User: The target is a nucleotidyltransferase domain-containing protein from an Archaeoglobi archaeon.

Target sequence: MQENLSEVKKKAEVLKKELEAKGFRIASVYLYGSHARGNWLKTSDIDLIIISDDFEGLKFLRRLDVVNEIIWRKNLGNLEVLPLTASEVEKEESAVIRDAKKYWKRIL

Starting nanobody, numbered sequentially along the chain: QVQLVESGGGLVQPRGSLRLSCAASGFISSIIAYSWYRQAPGKEREMVSTINIEIDHINYSDSVKGRFTISRDNAKNTVYLHMNSLKPEDTAVYYCNAFTAEGSPWGQGTQVTVSS

Co-folded model of the target and the binder:
């Protein structure tokens, strides 16, 4: 099934609401990667960055555990999520973050 | 696996108080957050309050802010919901939920009824 921006926003909203119900304060959600560049391939994963300063005290793999449990439990399928703090996004110490920010779009 | 048992529900008059308890057992070190949810007849289950123990954050729904307090007793592995200034609109089955990376088990629920 081909995803469009409206369906991506719906999935992102479910993920955001689930994280908020678990006590995480979500600042913003960005779409990046091929879909942010306009390449809506049927088999492509949807690449999201979720920004919360509440991730500061959690190691990155722990953040992935939290987010991926929700993705699996809520059947959000093809989302690939980078759970980052605002500082980590600003510092751009990773090539993935630097590349993502060239074309990313805020969707929440 | 985590097991949750709620208790403390009952019938109470308006402006009254109740304390709900949620006792956790099993693999409790896996728990990231405890939440209270409630479900009134004909309505969707809604979040009431959460205590996230990994980030030390407590949140409340707008409908209960200032009236309900969530707290935890680490020695007893028990989370409480202290409900004050109860209203008929608070009538619901109250459920405890534990959020873990491997799943989010629920308790069986405890009925709270506030007379009108």
């Amino acid at each position: 099934m081909q995803e469009n921006l409206s369906e991506v926003k719906k999935k992102a909203e479910v993920l955001k609401k689930e994280l908020e119900a678990k006590g995480f304060r979500i600042a913003s959600v960005y779409l990046y990667g091929s879909h942010a560049r306009g390449n809506w391939l049927k088999t492509s994963d949807i690449d999201l960055i979720i920004i919360s300063d509440d991730f500061e005290g959690l190691k990155f793999l722990r953040r992935l555990d939290v987010v991926n449990e929700i993705i699996w439990r809520k059947n959000l399928g093809n989302l690939e999520v980078l759970p980052l703090t605002a500082s980590e996004v600003e510092k751009e110490e990773s090539a993935v973050i630097r590349d993502a920010k060239k074309y990313w779009k805020r969707i929440l | 696996q985590v097991q949750l048992v709620e208790s403390g529900g009952g019938l109470v008059q308006p402006r009254g108080s109740l304390r709900l308890s949620c006792a956790a057992s099993g693999f409790i070190s896996s728990i990231i957050a405890y939440s209270w949810y409630r479900q009134a007849p004909g309505k969707e289950r809604e979040m009431v309050s959460t205590i996230n123990i990994e980030i030390d954050h407590i949140n409340y729904s707008d409908s209960v802010k200032g009236r309900f307090t969530i707290s935890r007793d680490n020695a007893k592995n028990t989370v409480y919901l202290h409900m004050n200034s109860l209203k008929p609109e608070d009538t619901a089955v109250y459920y405890c939920n534990a959020f873990t990376a491997e799943g989010s088990p629920w308790g069986q629920g405890t009925q709270v009824t506030v007379s009108s």

Expert: All structures and binding outcomes here are computed predictions, not measurements.

User: How is predicted binding affected by changing the binder's histidine 57 to phenylalanine, phenylalanine 99 to leucine and serine 104 to glutamate? In CDR2, His57 hydrogen-bonds to the target's Gly23 backbone and lies against Arg25. In CDR3, Phe99 contacts the target's Lys22, Val66, Glu69 and Ile70, while Ser104 hydrogen-bonds to Glu69 and touches Arg73.

Expert: Very negatively, by prediction, so the starting design stays. No reliable pose emerges. Glu104 might repel the target's Glu69, but this step cannot separate the mutations.

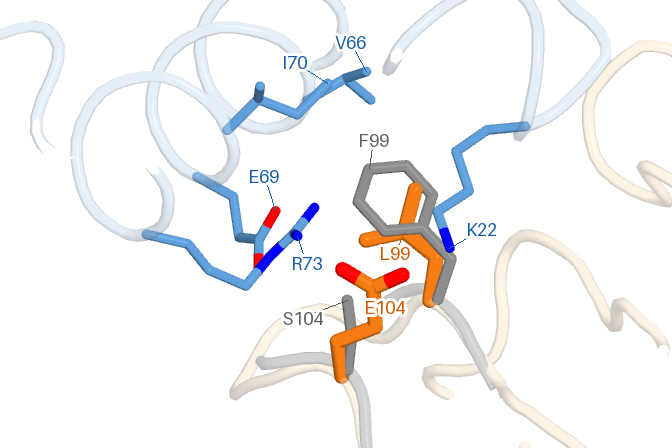
Phenylalanine 99 to leucine and serine 104 to glutamate on the earlier pose, with old side chains gray, new ones orange and the target's Lys22, Val66 and Glu69 blue. Each close-up shows one of several predicted models, with close polar atoms joined by dashes; the text follows the consensus of the predictions, so the two can differ.

User: Do isoleucine 55 to serine, histidine 57 to phenylalanine and CDR3's glycine 103 to aspartate weaken or strengthen the modelled grip? Ile55, in CDR2, rests on the target's Phe24 and Asp54, His57 meets Gly23 and Arg25, and Gly103 grazes Glu69.

Expert: They strengthen the predicted grip, giving a new running best. Ser55 hydrogen-bonds to the target's Asp54, Phe57 covers Gly23 and Arg25, and Asp103 finds no stable partner. The binder's Asn52 switches its hydrogen bond from the target's Lys22 backbone to Gly23, and the binder's Glu54 loses a salt bridge to Arg62. CDR2 may fit better, though no single mutation can be credited.

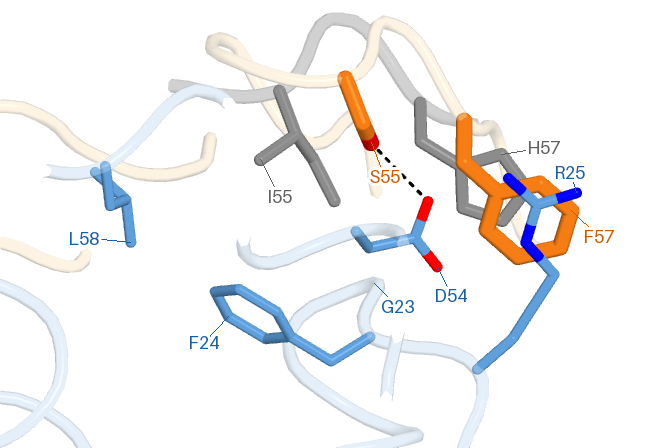
Isoleucine 55 to serine and histidine 57 to phenylalanine, near the target's Gly23, Arg25 and Asp54.

User: Are asparagine 52 to glutamate, glutamate 54 to tryptophan and glutamate 102 to tryptophan likely to be harmful? In CDR2, Asn52 bonds to the target's Gly23 backbone and Glu54 touches Gly57 and Leu58. CDR3's Glu102 forms a salt bridge with the target's Arg62 but sits near the like-charged Asp65.

Expert: Yes, they are predicted to be very harmful, and the binder's placement becomes uncertain. Losing Asn52's hydrogen-bond donor, losing the salt bridge or adding bulk could each contribute.

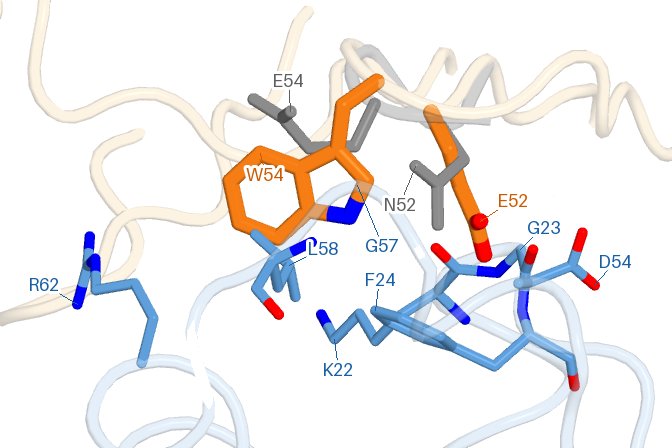
Glutamate 54 to tryptophan and asparagine 52 to glutamate on the earlier pose, near the target's Gly23, Gly57 and Leu58.

User: What verdict would you give phenylalanine 99 to leucine alone? The ring currently contacts the target's Lys22, Val66 and Glu69.

Expert: Favourable; predicted binding rises sharply, and this becomes the running best. Leu99 settles against the target's Phe24. The binder's Ser104 and Asp103 backbone now hydrogen-bond to the target's Arg62, while the binder's Ile32 moves from Phe24 and Arg62 to Gly57. A smaller hydrophobic side chain probably lets CDR3 reseat. A mutation from a losing combination can thus help in another setting.

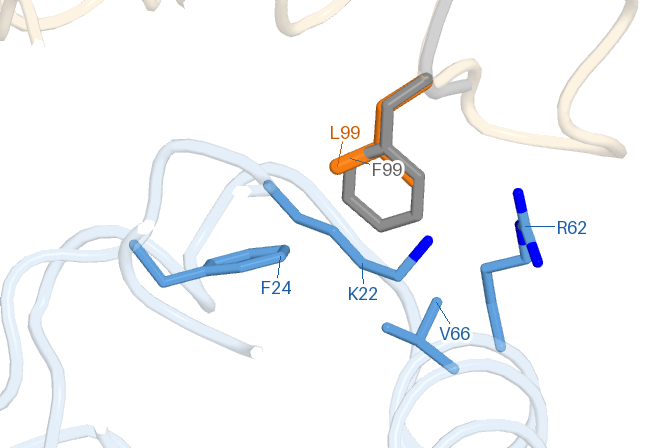
Phenylalanine 99 to leucine, with the old binder laid onto the new pose, near the target's Lys22, Phe24, Arg62 and Val66.

User: Are serine 55 to glutamine, threonine 100 to tryptophan and alanine 101 to tyrosine predicted to bring stronger binding than the running best? Ser55 now only brushes the target's Arg25 and Asp54. In CDR3, Thr100's backbone hydrogen-bonds to the target's Arg62, and Ala101 skims Leu58 and Arg62.

Expert: No, predicted binding weakens greatly, with no dependable pose. Neighbouring large rings may disturb the backbone that holds the target's Arg62, though Gln55 could also matter.

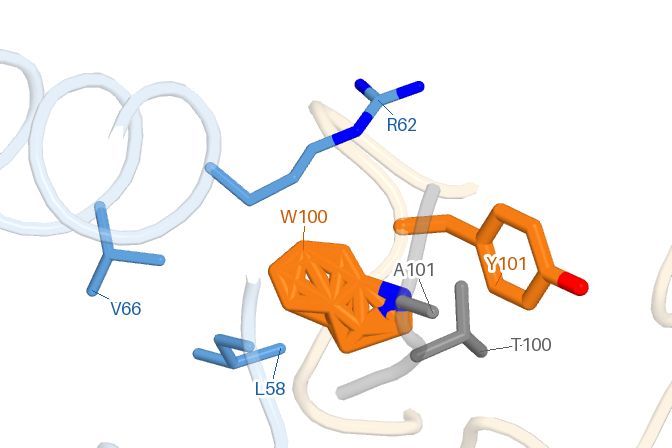
Threonine 100 to tryptophan and alanine 101 to tyrosine, near the target's Leu58, Arg62 and Val66.

User: How is computed binding affected by isoleucine 32 to valine? This CDR1 residue leans on the target's loop at Gly57 and Leu58.

Expert: It isn't, really, in the predictions, so Ile32 stays. Valine keeps the contact with the target's Leu58, suggesting that reaching Gly57 adds little.

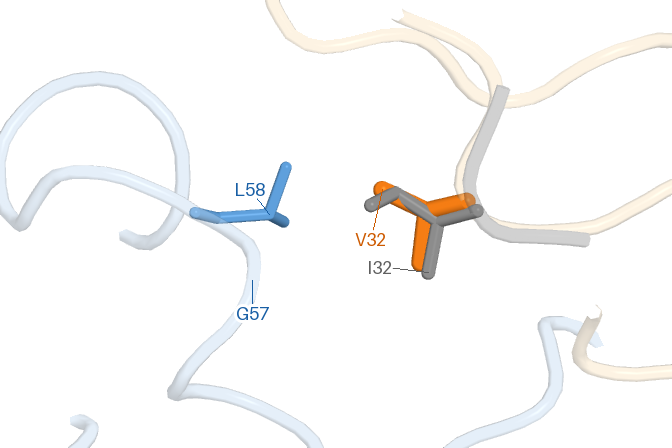
Isoleucine 32 to valine, beside the target's Gly57 and Leu58.

User: Do serine 35 to aspartate, asparagine 52 to aspartate and glutamate 54 to proline weaken or strengthen the modelled grip? CDR1's Ser35 grazes the target's Ala21, Asn52 bonds to the Gly23 backbone, and the binder's Glu54 now has no lasting contact.

Expert: They greatly weaken the predicted grip, leaving no trustworthy pose. Aspartate cannot donate a hydrogen bond as asparagine does, but burying charge at 35 or stiffening CDR2 with proline could also be responsible.

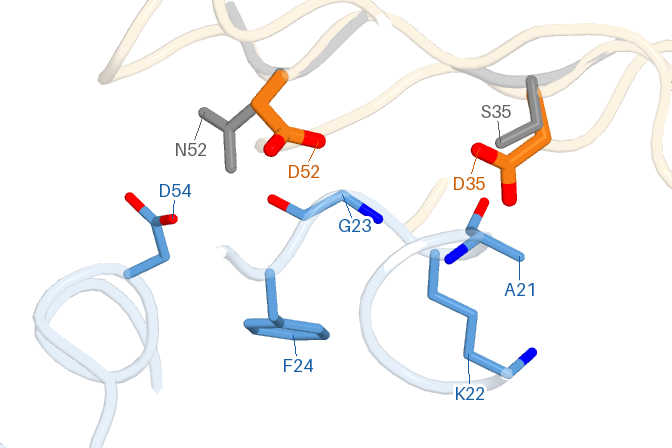
Asparagine 52 to aspartate and serine 35 to aspartate on the earlier pose, near the target's Ala21 and Gly23.

User: Are serine 55 to arginine and phenylalanine 57 to histidine likely to be harmful? Ser55 lightly touches the target's Arg25 and Asp54, and Phe57 covers Gly23 and Arg25.

Expert: Yes, predicted binding falls. Arg55 finds no steady partner, and His57 touches only the target's Arg25. The binder's Ser35 gains a hydrogen bond to the target's Ala21 backbone, but its Asn59 loses one to Glu20. CDR2 seems to shift, and either mutation could be the cause.

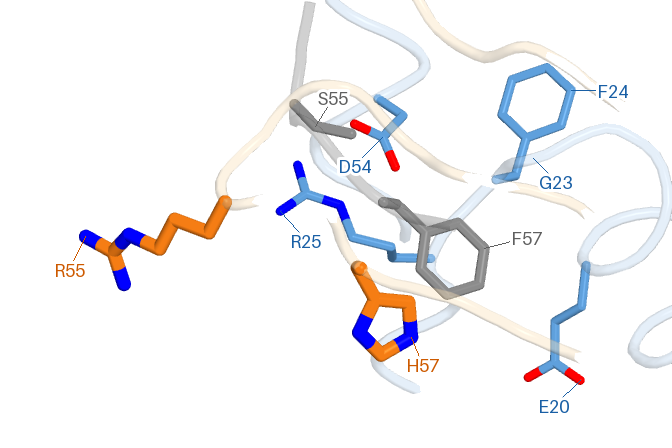
Phenylalanine 57 to histidine and serine 55 to arginine, near the target's Gly23, Arg25 and Asp54.

User: What verdict would you give glutamate 54 to lysine with serine 55 to arginine? Glu54 holds nothing steadily, and Ser55 just reaches the target's Arg25 and Asp54.

Expert: Unfavourable; predicted binding goes down. Lys54 stays unengaged. Arg55 forms a salt bridge with the target's Asp54 and bonds to its Asp53 backbone, but also approaches its Arg25. Repulsion there may offset the gains, so a new salt bridge is no guarantee.

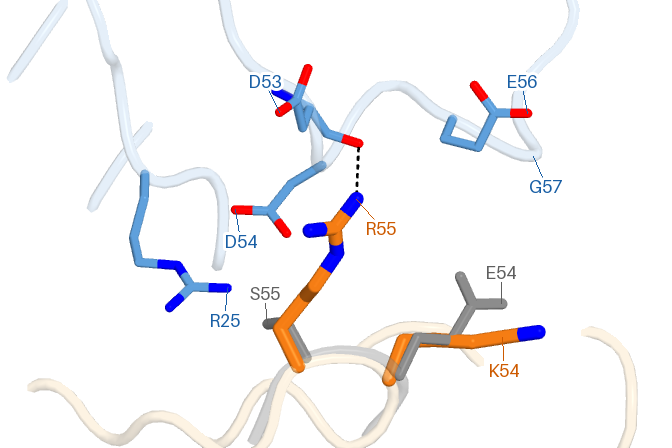
Serine 55 to arginine and glutamate 54 to lysine, near the target's Arg25, Asp53 and Asp54.

User: Is phenylalanine 57 to arginine, replacing the ring on the target's Gly23 and Arg25, expected to bring stronger binding?

Expert: No, predicted binding is far weaker, and no clear pose forms. The mutation probably sacrifices flat packing while putting positive charge beside the target's Arg25.

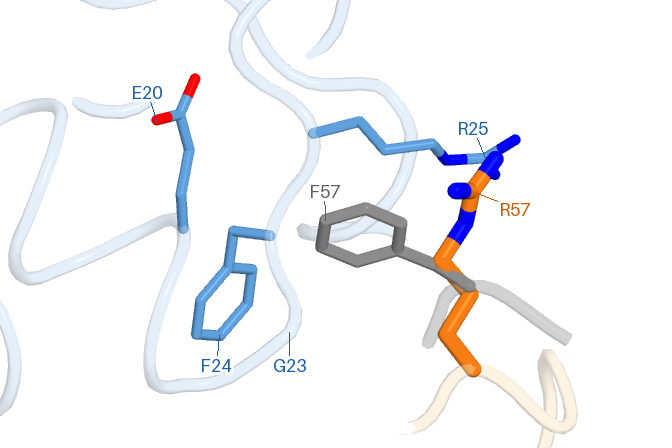
Phenylalanine 57 to arginine, near the target's Glu20, Gly23, Phe24 and Arg25.

User: How is modelled binding affected by phenylalanine 57 to leucine, at that same contact with the target's Gly23 and Arg25?

Expert: Very negatively, by prediction, again without a reliable pose. Hydrophobicity alone seems insufficient. A flat ring can probably lie against the target's exposed glycine backbone and arginine in a way that branched leucine cannot.

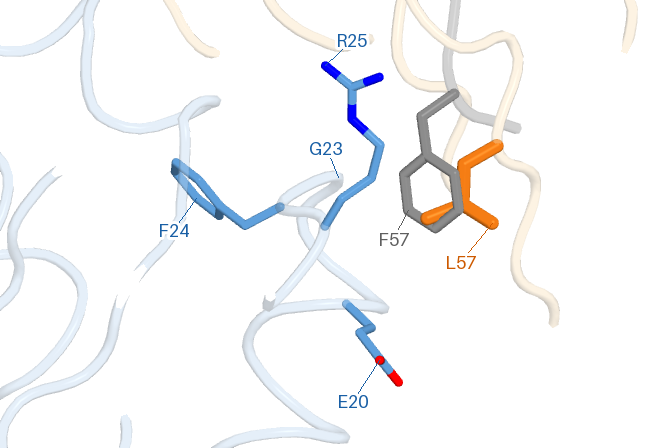
Phenylalanine 57 to leucine, near the target's Glu20, Gly23, Phe24 and Arg25.

User: Do threonine 50 to tryptophan and alanine 101 to tryptophan weaken or strengthen the computed grip? CDR2's Thr50 hydrogen-bonds to the target's Ala21 backbone and nestles against Ala21 and Lys22. Ala101 skims the target's Leu58 and Arg62.

Expert: They weaken the predicted grip severely, and the pose becomes uncertain. Trp50 removes a hydroxyl and probably crowds the end of the target's helix, though Trp101 may share the blame.

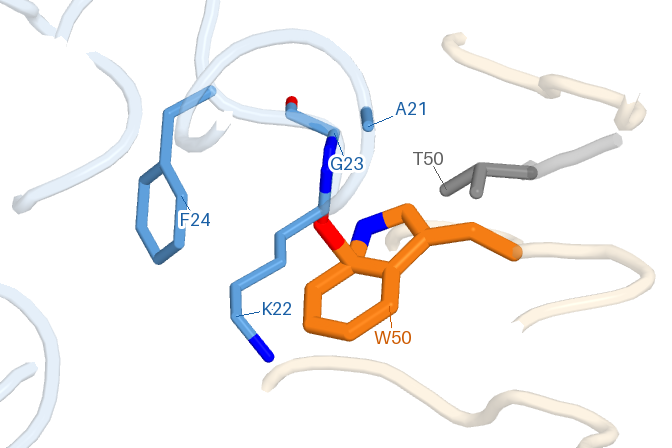
Threonine 50 to tryptophan, near the target's Ala21, Lys22, Gly23 and Phe24.

User: Are asparagine 52 to serine and serine 104 to tyrosine likely to be harmful? Asn52 hydrogen-bonds to the target's Gly23 backbone, and Ser104 to its Arg62.

Expert: Yes, very harmful in the predictions. Ser52 still touches the target's Gly23 but without the hydrogen bond, and Tyr104 bonds to Lys22 instead of Arg62. Either lost anchor could explain the drop.

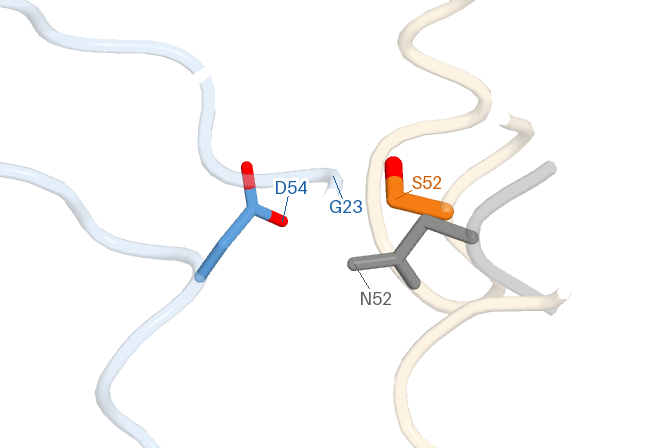
Asparagine 52 to serine, near the target's Gly23 and Asp54.

User: What verdict would you give phenylalanine 57 to leucine with leucine 99 to tyrosine? Phe57 covers the target's Gly23 and Arg25, and Leu99 meets its Phe24.

Expert: Strongly unfavourable; predicted binding drops, with no convincing pose. Leu57 does that alone, so this step says little about Tyr99.

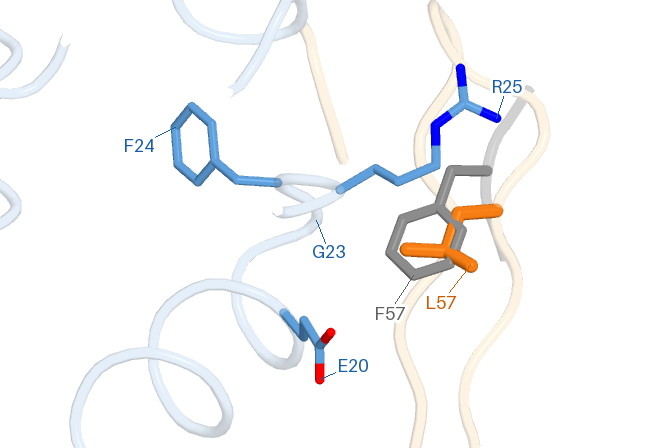
Phenylalanine 57 to leucine, beside the target's Gly23 and Arg25.

User: Is asparagine 59 to threonine predicted to bring stronger binding than the running best? Asn59, in CDR2, hydrogen-bonds to the target's Glu20 backbone.

Expert: No, predicted binding is about equal, and Asn59 stays. Thr59 only brushes the target's Glu20 and Ala21, while the binder's Phe57 adds contact with Glu20 and Phe24. The hydrogen bond appears dispensable.

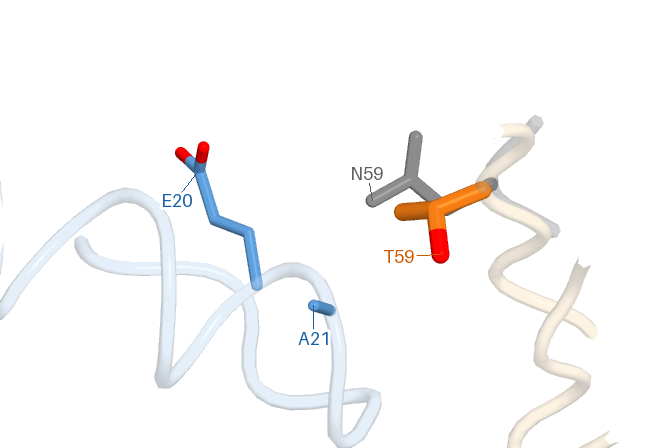
Asparagine 59 to threonine, beside the target's Glu20 and Ala21.

User: How is computed binding affected by isoleucine 32 to phenylalanine with leucine 99 to tyrosine? Ile32 rests on the target's Gly57 and Leu58, and Leu99 on its Phe24.

Expert: Very negatively, by prediction, and the binder finds no well-defined position. Together the rings may overfill this hydrophobic patch, but their separate effects are unknown.

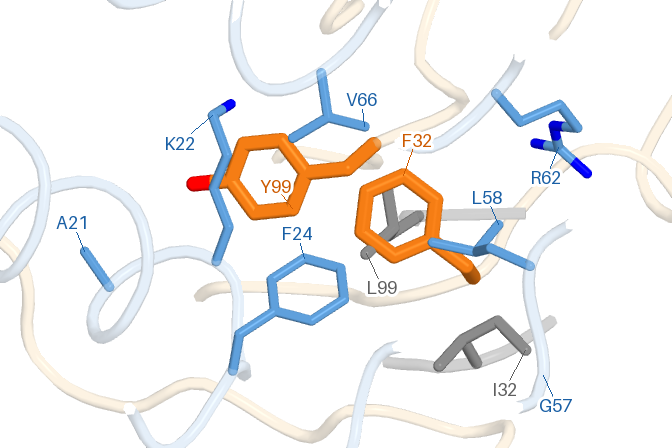
Isoleucine 32 to phenylalanine and leucine 99 to tyrosine, near the target's Phe24, Gly57, Leu58 and Val66.

User: Does serine 35 to glycine weaken or strengthen the modelled grip? Ser35 makes only glancing contact with the target's Ala21.

Expert: It greatly weakens the predicted grip. Gly35 has no stable contact, the binder's Met47 leaves the target's Ala21, and its Thr50 leaves Lys22. Ser35's own contact hardly explains so large a loss; it may support these neighbours.

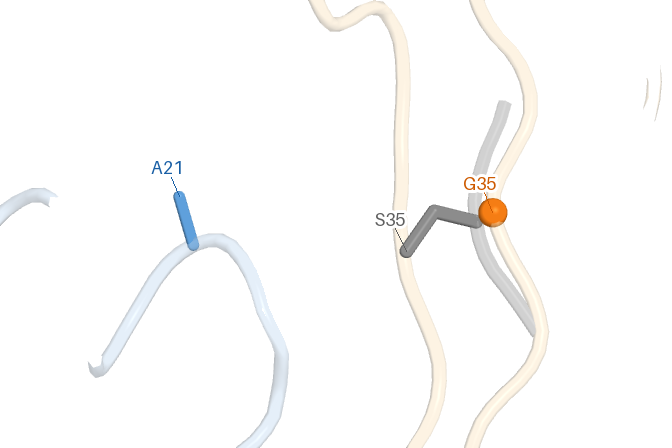
Serine 35 to glycine, beside the target's Ala21.

User: Are glutamate 54 to arginine and leucine 99 to tyrosine likely to be harmful? Glu54 has no steady partner, and Leu99 contacts the target's Phe24.

Expert: Yes, predicted binding falls steeply. Yet Arg54 bonds to the target's Glu56 backbone, and Tyr99 touches its Phe24, Leu58, Val66 and Arg62, hydrogen-bonding to the last. These contacts don't explain the loss, though a poorly fitting ring at 99 would agree with leucine's advantage over phenylalanine.

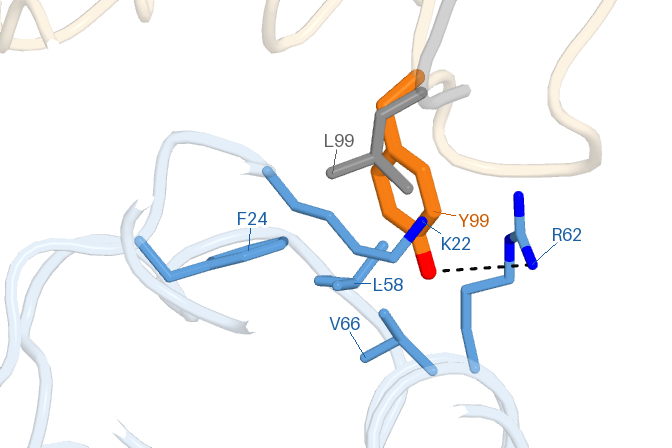
Leucine 99 to tyrosine, near the target's Phe24, Leu58, Arg62 and Val66.

User: What verdict would you give glutamate 54 to asparagine with alanine 101 to threonine? Glu54 remains unengaged, and Ala101 skims the target's Leu58 and Arg62.

Expert: Favourable; predicted binding goes up, making this the running best. Asn54 has no steady contact either, and Thr101 only grazes the target's Gly57, Leu58 and Arg62. Contacts barely account for the gain. Removing negative charge near the target's Asp54 and Glu56 might help, but neither mutation is tested alone.

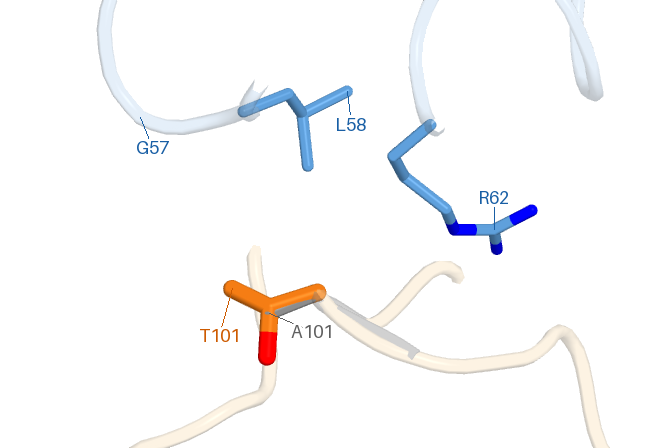
Alanine 101 to threonine, near the target's Gly57, Leu58 and Arg62.

User: Which design is best overall?

Expert: That last one, which has a confidently modelled interface and is predicted to bind far better than the start. It carries Asn54, Ser55, Phe57, Leu99, Thr101 and Asp103.

Final sequence: QVQLVESGGGLVQPRGSLRLSCAASGFISSIIAYSWYRQAPGKEREMVSTININSDFINYSDSVKGRFTISRDNAKNTVYLHMNSLKPEDTAVYYCNALTTEDSPWGQGTQVTVSS

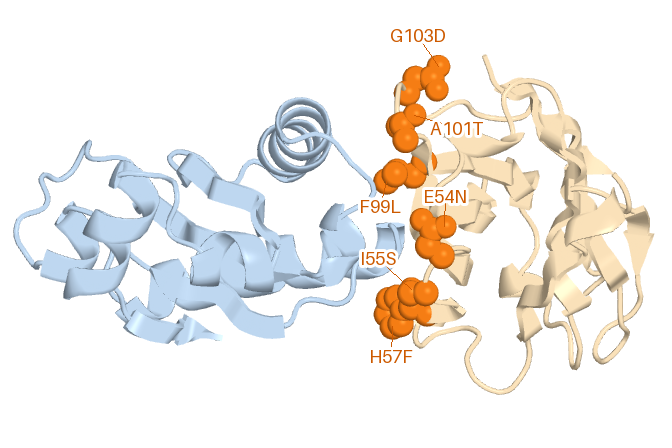
The whole final complex, with the target pale blue, the binder pale orange and side chains that differ from the start as orange spheres.

User: What does this target want from a binder?

Expert: The predictions favor a close fit along the target's Glu20 to Arg25, where a helix runs into a loop. They favor a flat aromatic ring at binder position 57, with compact hydrogen-bond donors, Thr50 and Asn52, facing the target's Ala21 and Gly23 backbone. The binder's Ser35 and framework Met47 flank the target's Ala21, while position 59 accepts asparagine or threonine.

They also favor moderate aliphatic side chains on the hydrophobic patch: leucine at 99 against the target's Lys22, Phe24, Leu58 and Val66, and isoleucine or valine at 32 against its Leu58. CDR3 holds the target's Arg62 through Ser104 and the backbones of Thr100 and Asp103. Modest, uncharged polar residues appear to suit binder positions 54, 55 and 101.

They disfavor arginine or leucine at 57, glycine at 35 and phenylalanine at 99, each shown by a single mutation. With less certainty, because the evidence comes from combinations, they disfavor replacing Asn52, positive charge at 54 or 55, and bulky rings at 32, 50, 100, 101 or 104, as well as tyrosine at 99.